A tryptophan on a loop of catechol 2,3-dioxygenase was the most distinctive residue of the target site, touched by all three complementarity-determining regions (CDRs) of the starting 125-residue nanobody. Structures and binding effects alike came from a computational model's assessment of each interface, and none was measured.

The target sequence was: MIASLDHVVLRAPFGEAAVAAYETLLGRRAESSRFQLGNVGLAIENEATTAHLASMAFATESLDKAEHLLQRRNVQTTRAGYGLALDPAATHGVPIALIERKDRPVMSDLTGADEAAAIAGLDHIVIRTPNPERAVAFYGGRLGLDLRLDRSNPQWGTRLLFFRCGDLVVEIAHDLGKGVSAGPDQLWGLSWRVPDIARAHARLQKSGVEVSSPRDGRRPGTQVFSVLSHTANVPTIVIGGLGRW

The starting nanobody was: EVQLVESGGGLVQPGGSLRLSCAASGVTFSNNLMGWFRQAPGKGREFVATHINWDGDTRTNYADSVKGRFTISRDNAGNSVYLQMNSLRAEDTAVYYCLFQEAVWEFGPFGPKYWGQGTQVTVSS

A model of the two together, with the target as the first chain:
Amino acid sequence: MIASLDHVVLRAPFGEAAVAAYETLLGRRAESSRFQLGNVGLAIENEATTAHLASMAFATESLDKAEHLLQRRNVQTTRAGYGLALDPAATHGVPIALIERKDRPVMSDLTGADEAAAIAGLDHIVIRTPNPERAVAFYGGRLGLDLRLDRSNPQWGTRLLFFRCGDLVVEIAHDLGKGVSAGPDQLWGLSWRVPDIARAHARLQKSGVEVSSPRDGRRPGTQVFSVLSHTANVPTIVIGGLGRW
Amino acid sequence: EVQLVESGGGLVQPGGSLRLSCAASGVTFSNNLMGWFRQAPGKGREFVATHINWDGDTRTNYADSVKGRFTISRDNAGNSVYLQMNSLRAEDTAVYYCLFQEAVWEFGPFGPKYWGQGTQVTVSS
């Protein structure tokens, strides 16, 4: 049913400023306030209040088959434009749509000469949940994403669930200290991939983006750093050392 | 480079109290974890308590063996973390190490760990 994550939507009070910030961050030019990376799109829309990660859309091979299967799994859907919008009650408050896409969009043009220093794609998207078993039931059971990791870390007070989605991860994060409750899930953060993390870090610093020093990542051979500006309030890390995209 | 200076260890009777302090210098990244691990003779380091800052939010976590007896707190202006240890028991005897780790990701331990040299806590009659 789900082939990949097609795109994510960010909303910001001043969309043109957010687009400019993301051109700098991604090292790529927007077209019509949209970016296309190797494995995901990013759309930036206007919002009157605060900037946030607003929605996600998964790619399916057939909207008709997906709609039928979701109905059998007790997920109500609505046809909206060229996609299916999932009922927020089923998604626990995360705005989720499915779209049918035949051809991968063309990658956005580089703003500079060094492709290795530009963002190549998305590694994972993070969703916060007050109820990790509820999230497994939806993302695993109803959407059919493959649960690859379920890990708790007591010193950080977290439980993490990694669902494979094409070549990226949908990560569910739960605060163990707050326990289980009935509140909504929330789109939270993005992890971007780069071919060369040292060059990406240097480019971002030179461009005036606030970044942390690179450090070893969770997976052997990887490095990561935090991005602290130019994200329109989306918690953001950059990962390198993952090999070819 | 982050450096950590611990203080407050000592000898105390069972049921007594101690307050440990750890001051961090060289901190350049406000999103971080500070906390305490301990090591009893012949054992590995064990998690005691942590305090996490992330974008204005704070969290505290405790090992089950110390919940209700130990309280971690933090002075963000001075980059200092404190461990108030009450109702101390003989099994709390250990070298207590301060930990600092940058919070690259709110829900994960990305970043280098920095350890203090340790402060001895001895609970004995």

Residues were numbered sequentially along each chain, not by an antibody scheme. The loop tryptophan was target W156, and its neighbour Q155 met the nanobody's framework and CDR2. CDR3 lay across target strands bearing V126, W188 and I237. Each variant was built on the working design, the best nanobody up to that point.

E102K reversed the charge of a CDR3 glutamate that formed a salt bridge with target R215. Versus the working design, it was predicted to bind far worse and was discarded. No reliable pose emerged, probably because lysine replaced an attraction to the arginine with a repulsion.

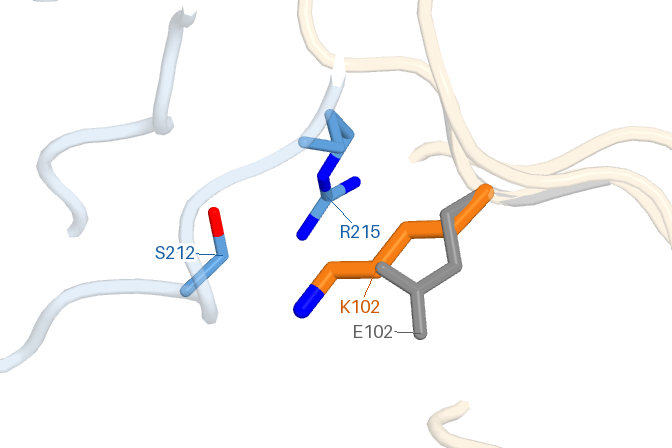
E102K laid onto the earlier design's pose, with the old side chain gray, the new one orange, and target S212 and R215 blue. These views use one predicted model apiece and draw its polar contacts as dashes; the description keeps to bonds found in a majority of the models.

F29K, I52K and F110P were introduced together. F29 in CDR1 had rested on target S212 and L228, I52 in CDR2 on target W156, and F110 in CDR3 had grazed target R215, D216 and R218. Against the working design, the variant lost heavily on predicted affinity and was dropped. Its placement was uncertain. Charges at hydrophobic contacts or a stiffened CDR3 could have been responsible, but the effects could not be separated.

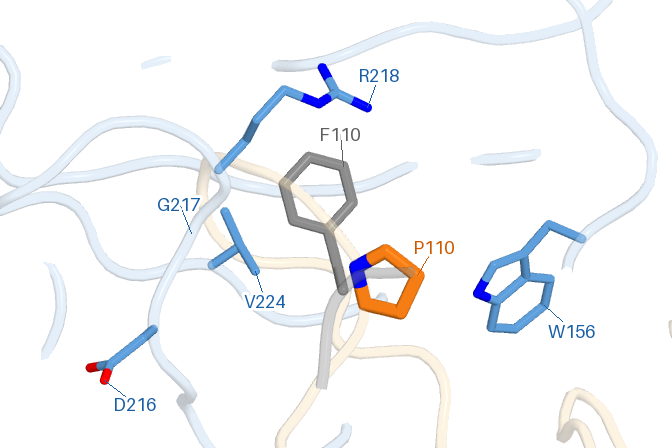
F110P laid onto the earlier design's pose, near target W156, D216, R218 and V224.

L33F enlarged a CDR1 leucine that lay against target W156. When it was introduced, the modelled complex was much weaker, so leucine stayed. The new contacts could not be established, but a rigid phenyl ring may have fitted poorly beside the tryptophan.

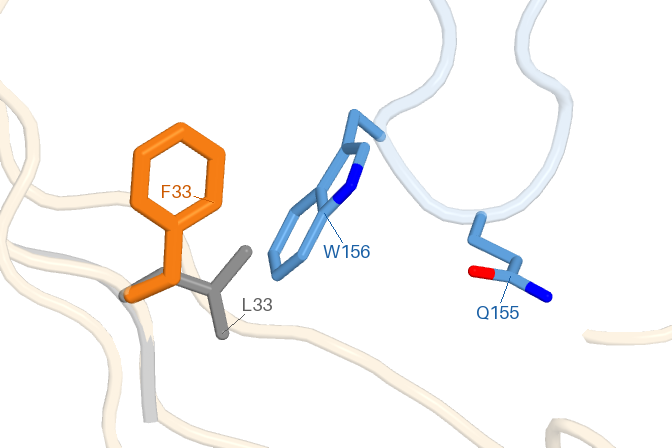
L33F beside target Q155 and W156.

A103I placed a branched side chain where a CDR3 alanine touched target W156. In the computational screen, it was predicted to weaken binding and was not kept. Without a dependable pose, the simplest inference was that the space accommodated little more than a methyl group.

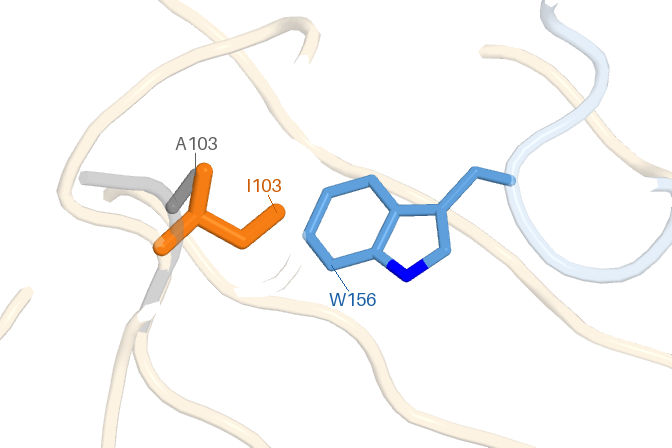
A103I beside target W156.

F110L exchanged the ring that skimmed target R215, D216 and R218 for an aliphatic side chain. In silico, affinity was about on par with the working design, which remained unchanged. Leucine brushed target D216, R218, V224 and I237, while binder F107 lost contact with target L160. Neither hydrophobic residue packed firmly at position 110, which may explain their equivalence.

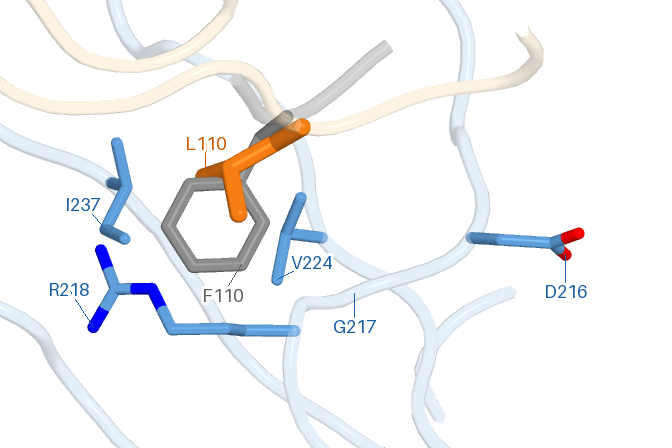
F110L near target D216, R218, V224 and I237.

G111P constrained a CDR3 glycine that made only glancing contact with target R215. Versus the working design, the variant was expected to bind far worse and was set aside. It could not be positioned with confidence. Glycine permits backbone angles that proline forbids, so the loop may have lost its binding shape.

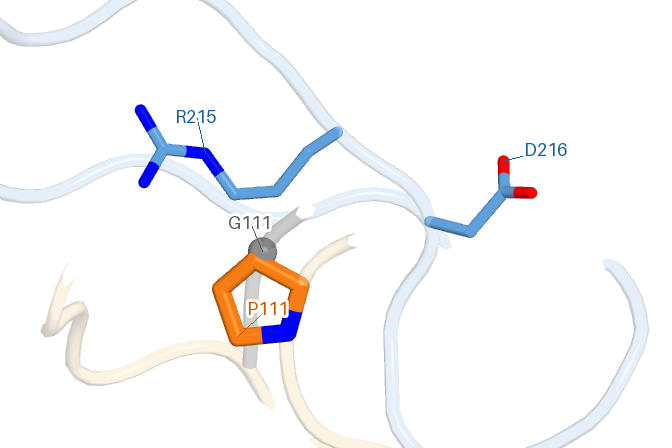
G111P laid onto the earlier design's pose, near target R215 and D216.

T50L replaced a CDR2 threonine that sat against target Q155 and hydrogen-bonded to its backbone. Against the working design, it lost by a wide margin on computed affinity, and threonine was retained. No trustworthy complex resulted. Leucine lacks the hydroxyl for that bond, and its bulk may also have crowded the target loop.

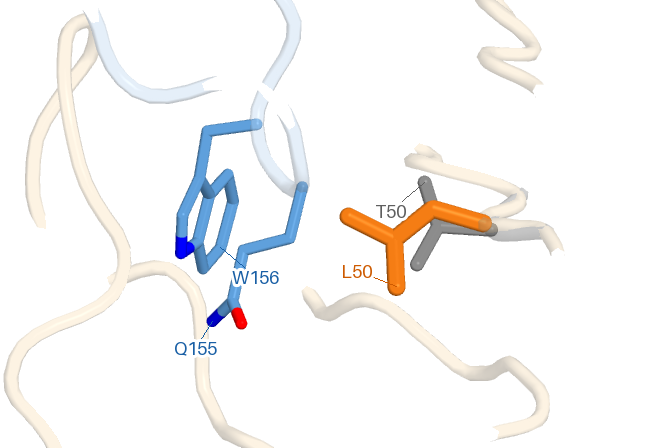
T50L laid onto the earlier design's pose, beside target Q155 and W156.

F110R put a long, positive side chain in place of the phenylalanine lying loosely by target R215, D216 and R218. With this mutation the predicted complex was tighter, and the variant became the working design. R110 settled against target W156, although binder V104 lost contact with target I237 and binder F107 with target L160. A cation–π interaction with the tryptophan, unavailable to phenylalanine or leucine, was a plausible reason.

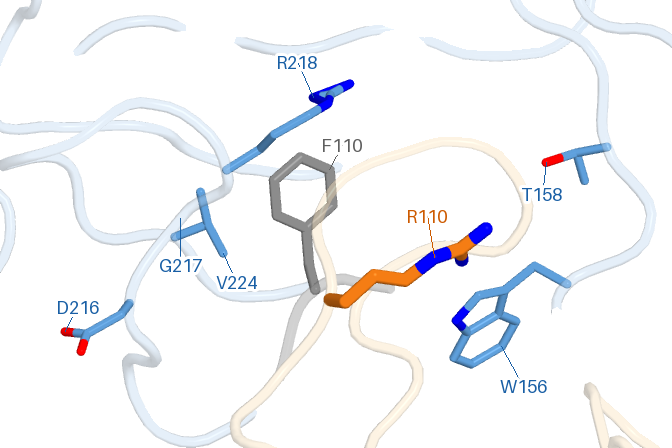
F110R with target W156, T158, D216, R218 and V224.

W105S removed a CDR3 tryptophan nestled among target H124, V126, W188, G189, L190, S191, P235 and I237. The screen predicted greatly weakened binding, and the mutation was rejected. The binding mode was unresolved, but a small polar serine presumably left this largely hydrophobic pocket unfilled.

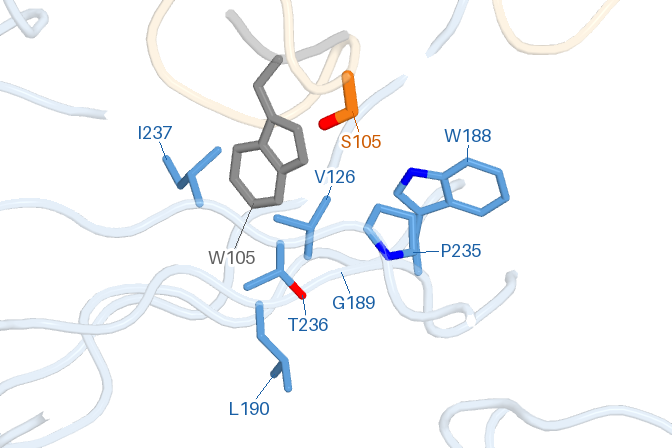
W105S among target V126, W188, L190, P235 and I237.

L33P substituted proline for the CDR1 leucine adjoining target W156. In silico, affinity declined steeply relative to the working design, which kept its leucine. No credible pose was obtained. Proline may have shortened the reach to the tryptophan and distorted the backbone; together with L33F, this suggested that shape mattered here as well as hydrophobicity.

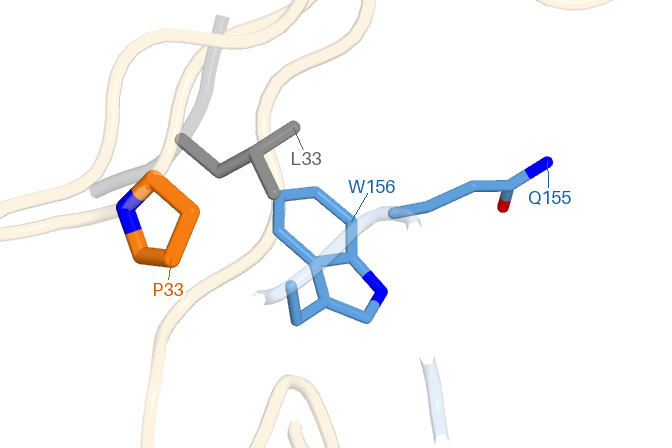
L33P beside target Q155 and W156.

F107Q replaced a CDR3 ring that pressed against target R128, T158, A173 and W188 with a polar amide. Versus the working design, it was predicted to bind much more poorly and was not carried forward. Its contacts were uncertain, but flexible glutamine probably could not reproduce the ring's broad packing surface.

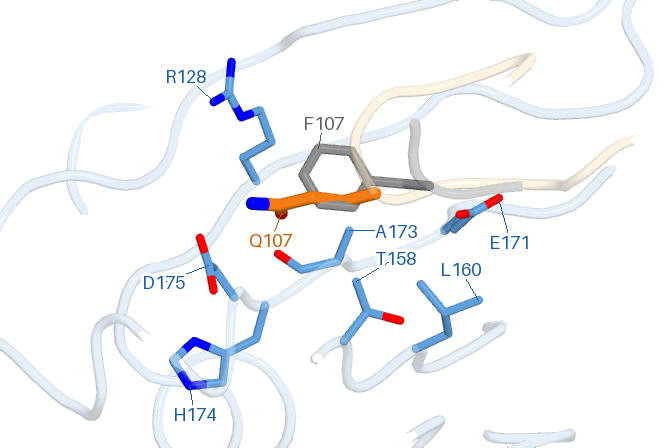
F107Q near target R128, T158, L160, A173 and D175.

N53S, W54Y and F107Y came as one variant. In the working design, neither N53 nor W54 of CDR2 touched the target consistently, whereas F107 met target R128, T158, A173 and W188. The variant won on predicted affinity, and all three mutations entered the working design. S53 still had no stable contact, Y54 grazed target W188, and Y107 kept the ring's contacts while adding target V126 and L160. Binder R59 traded a salt bridge with target D175 for a hydrogen bond to the backbone of target W156. Fuller packing at position 107 may have helped, although no mutation could be credited alone.

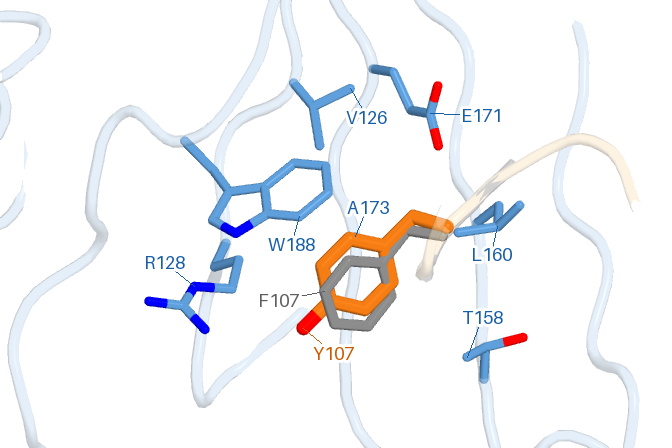
F107Y among target V126, R128, T158, L160, A173 and W188.

E106L exchanged a CDR3 glutamate lying on target W188 for leucine. When it was introduced, the computed complex was tighter, and the mutation was kept. L106 lay on the same tryptophan, whose ring probably suited a hydrocarbon better than a carboxylate that is costly to remove from water. Binder R59 also regained its salt bridge with target D175, lost its hydrogen bond to target W156 and approached the like-charged target R128.

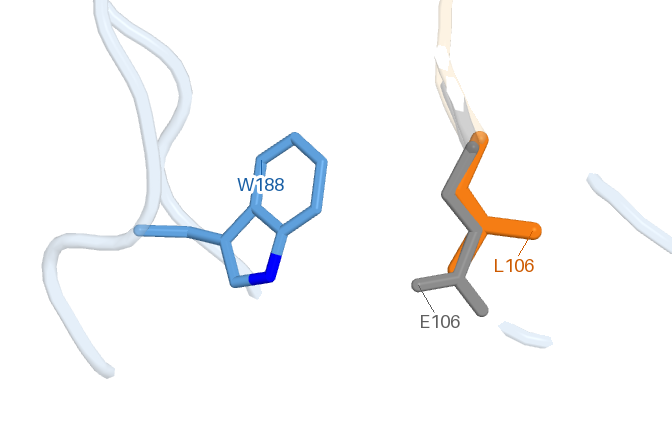
E106L beside target W188.

W105G deleted the side chain that filled the space among target V126, W188, G189, L190, S191, P235 and I237. In the screen, it was predicted to weaken binding severely, so tryptophan stayed. Glycine retained only a faint contact with target I237. As with serine, an emptied pocket was the likely cause.

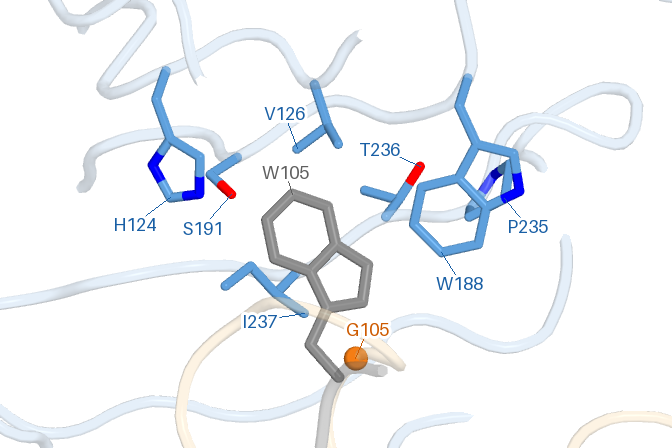
W105G among target H124, V126, W188, S191, P235 and I237.

E102Q neutralised the glutamate paired with target R215 while preserving its size. In silico, affinity declined relative to the working design, and the mutation was dropped. Q102 lacked the salt bridge and merely brushed target W156. Binder F29 lost target S212, and binder V104 lost target R215 and V224. New contacts of binder Y54 with target W188 and binder L106 with target W156, plus a salt bridge from binder D57 to target K178, apparently did not compensate. Alongside the larger penalty for E102K, this pointed to the negative charge as the useful feature.

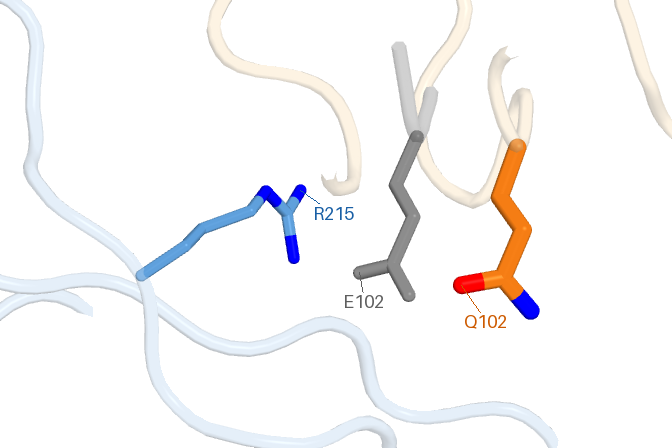
E102Q near target R215.

L33T, V104A and Y107F were combined. L33 had touched target W156, while V104 had contacted target R215, V224 and F225 and made a backbone hydrogen bond to target S226. Y107, besides its packing, by now hydrogen-bonded to target R128 and D175. Versus the working design, the variant was predicted to bind far worse and was discarded. T33 still met target W156, but A104 only skimmed target L228, and F107 lost both hydrogen bonds and its contacts with target V126 and L160. Among other shifts, binder N61 lost its hydrogen bond to the backbone of target Q155. A looser CDR3 seemed likely, though no single mutation could be blamed.

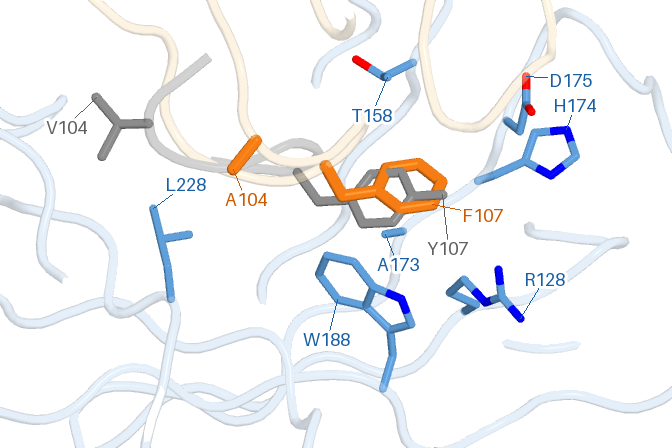
Y107F and V104A with target R128, T158, D175, W188 and L228.

The best design overall carried N53S, W54Y, E106L, F107Y and F110R, and was predicted to bind far better than the starting nanobody, with a confidently modelled interface.

Its sequence was: EVQLVESGGGLVQPGGSLRLSCAASGVTFSNNLMGWFRQAPGKGREFVATHISYDGDTRTNYADSVKGRFTISRDNAGNSVYLQMNSLRAEDTAVYYCLFQEAVWLYGPRGPKYWGQGTQVTVSS

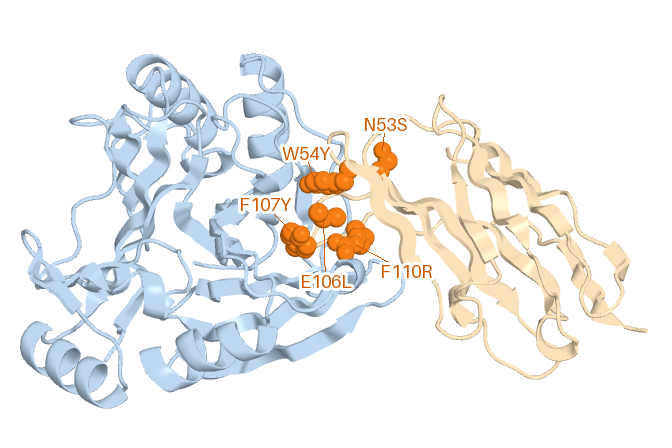
The whole final complex, with the target pale blue, the binder pale orange and side chains differing from the start as orange spheres.

Taken together, the predictions favoured a CDR3 that covered the target's strands with large, well-fitted side chains. They preferred tryptophan at binder position 105, leucine over glutamate at 106 against target W188, and an aromatic ring at 107, where tyrosine could also hydrogen-bond to target R128 and D175. Binder V104 extended this surface, although it was never varied alone. Charge was favoured where it had a partner: an acid at 102 for target R215, and arginine at 110 against target W156.

Around target Q155 and W156, the predictions favoured a close fit, with leucine at binder position 33, a small residue at 103 and a hydrogen-bonding threonine at 50. They argued against adding bulk beside this loop, placing proline at 33 or 111, removing the rings at 105 or 107, and neutralising or reversing the charge at 102.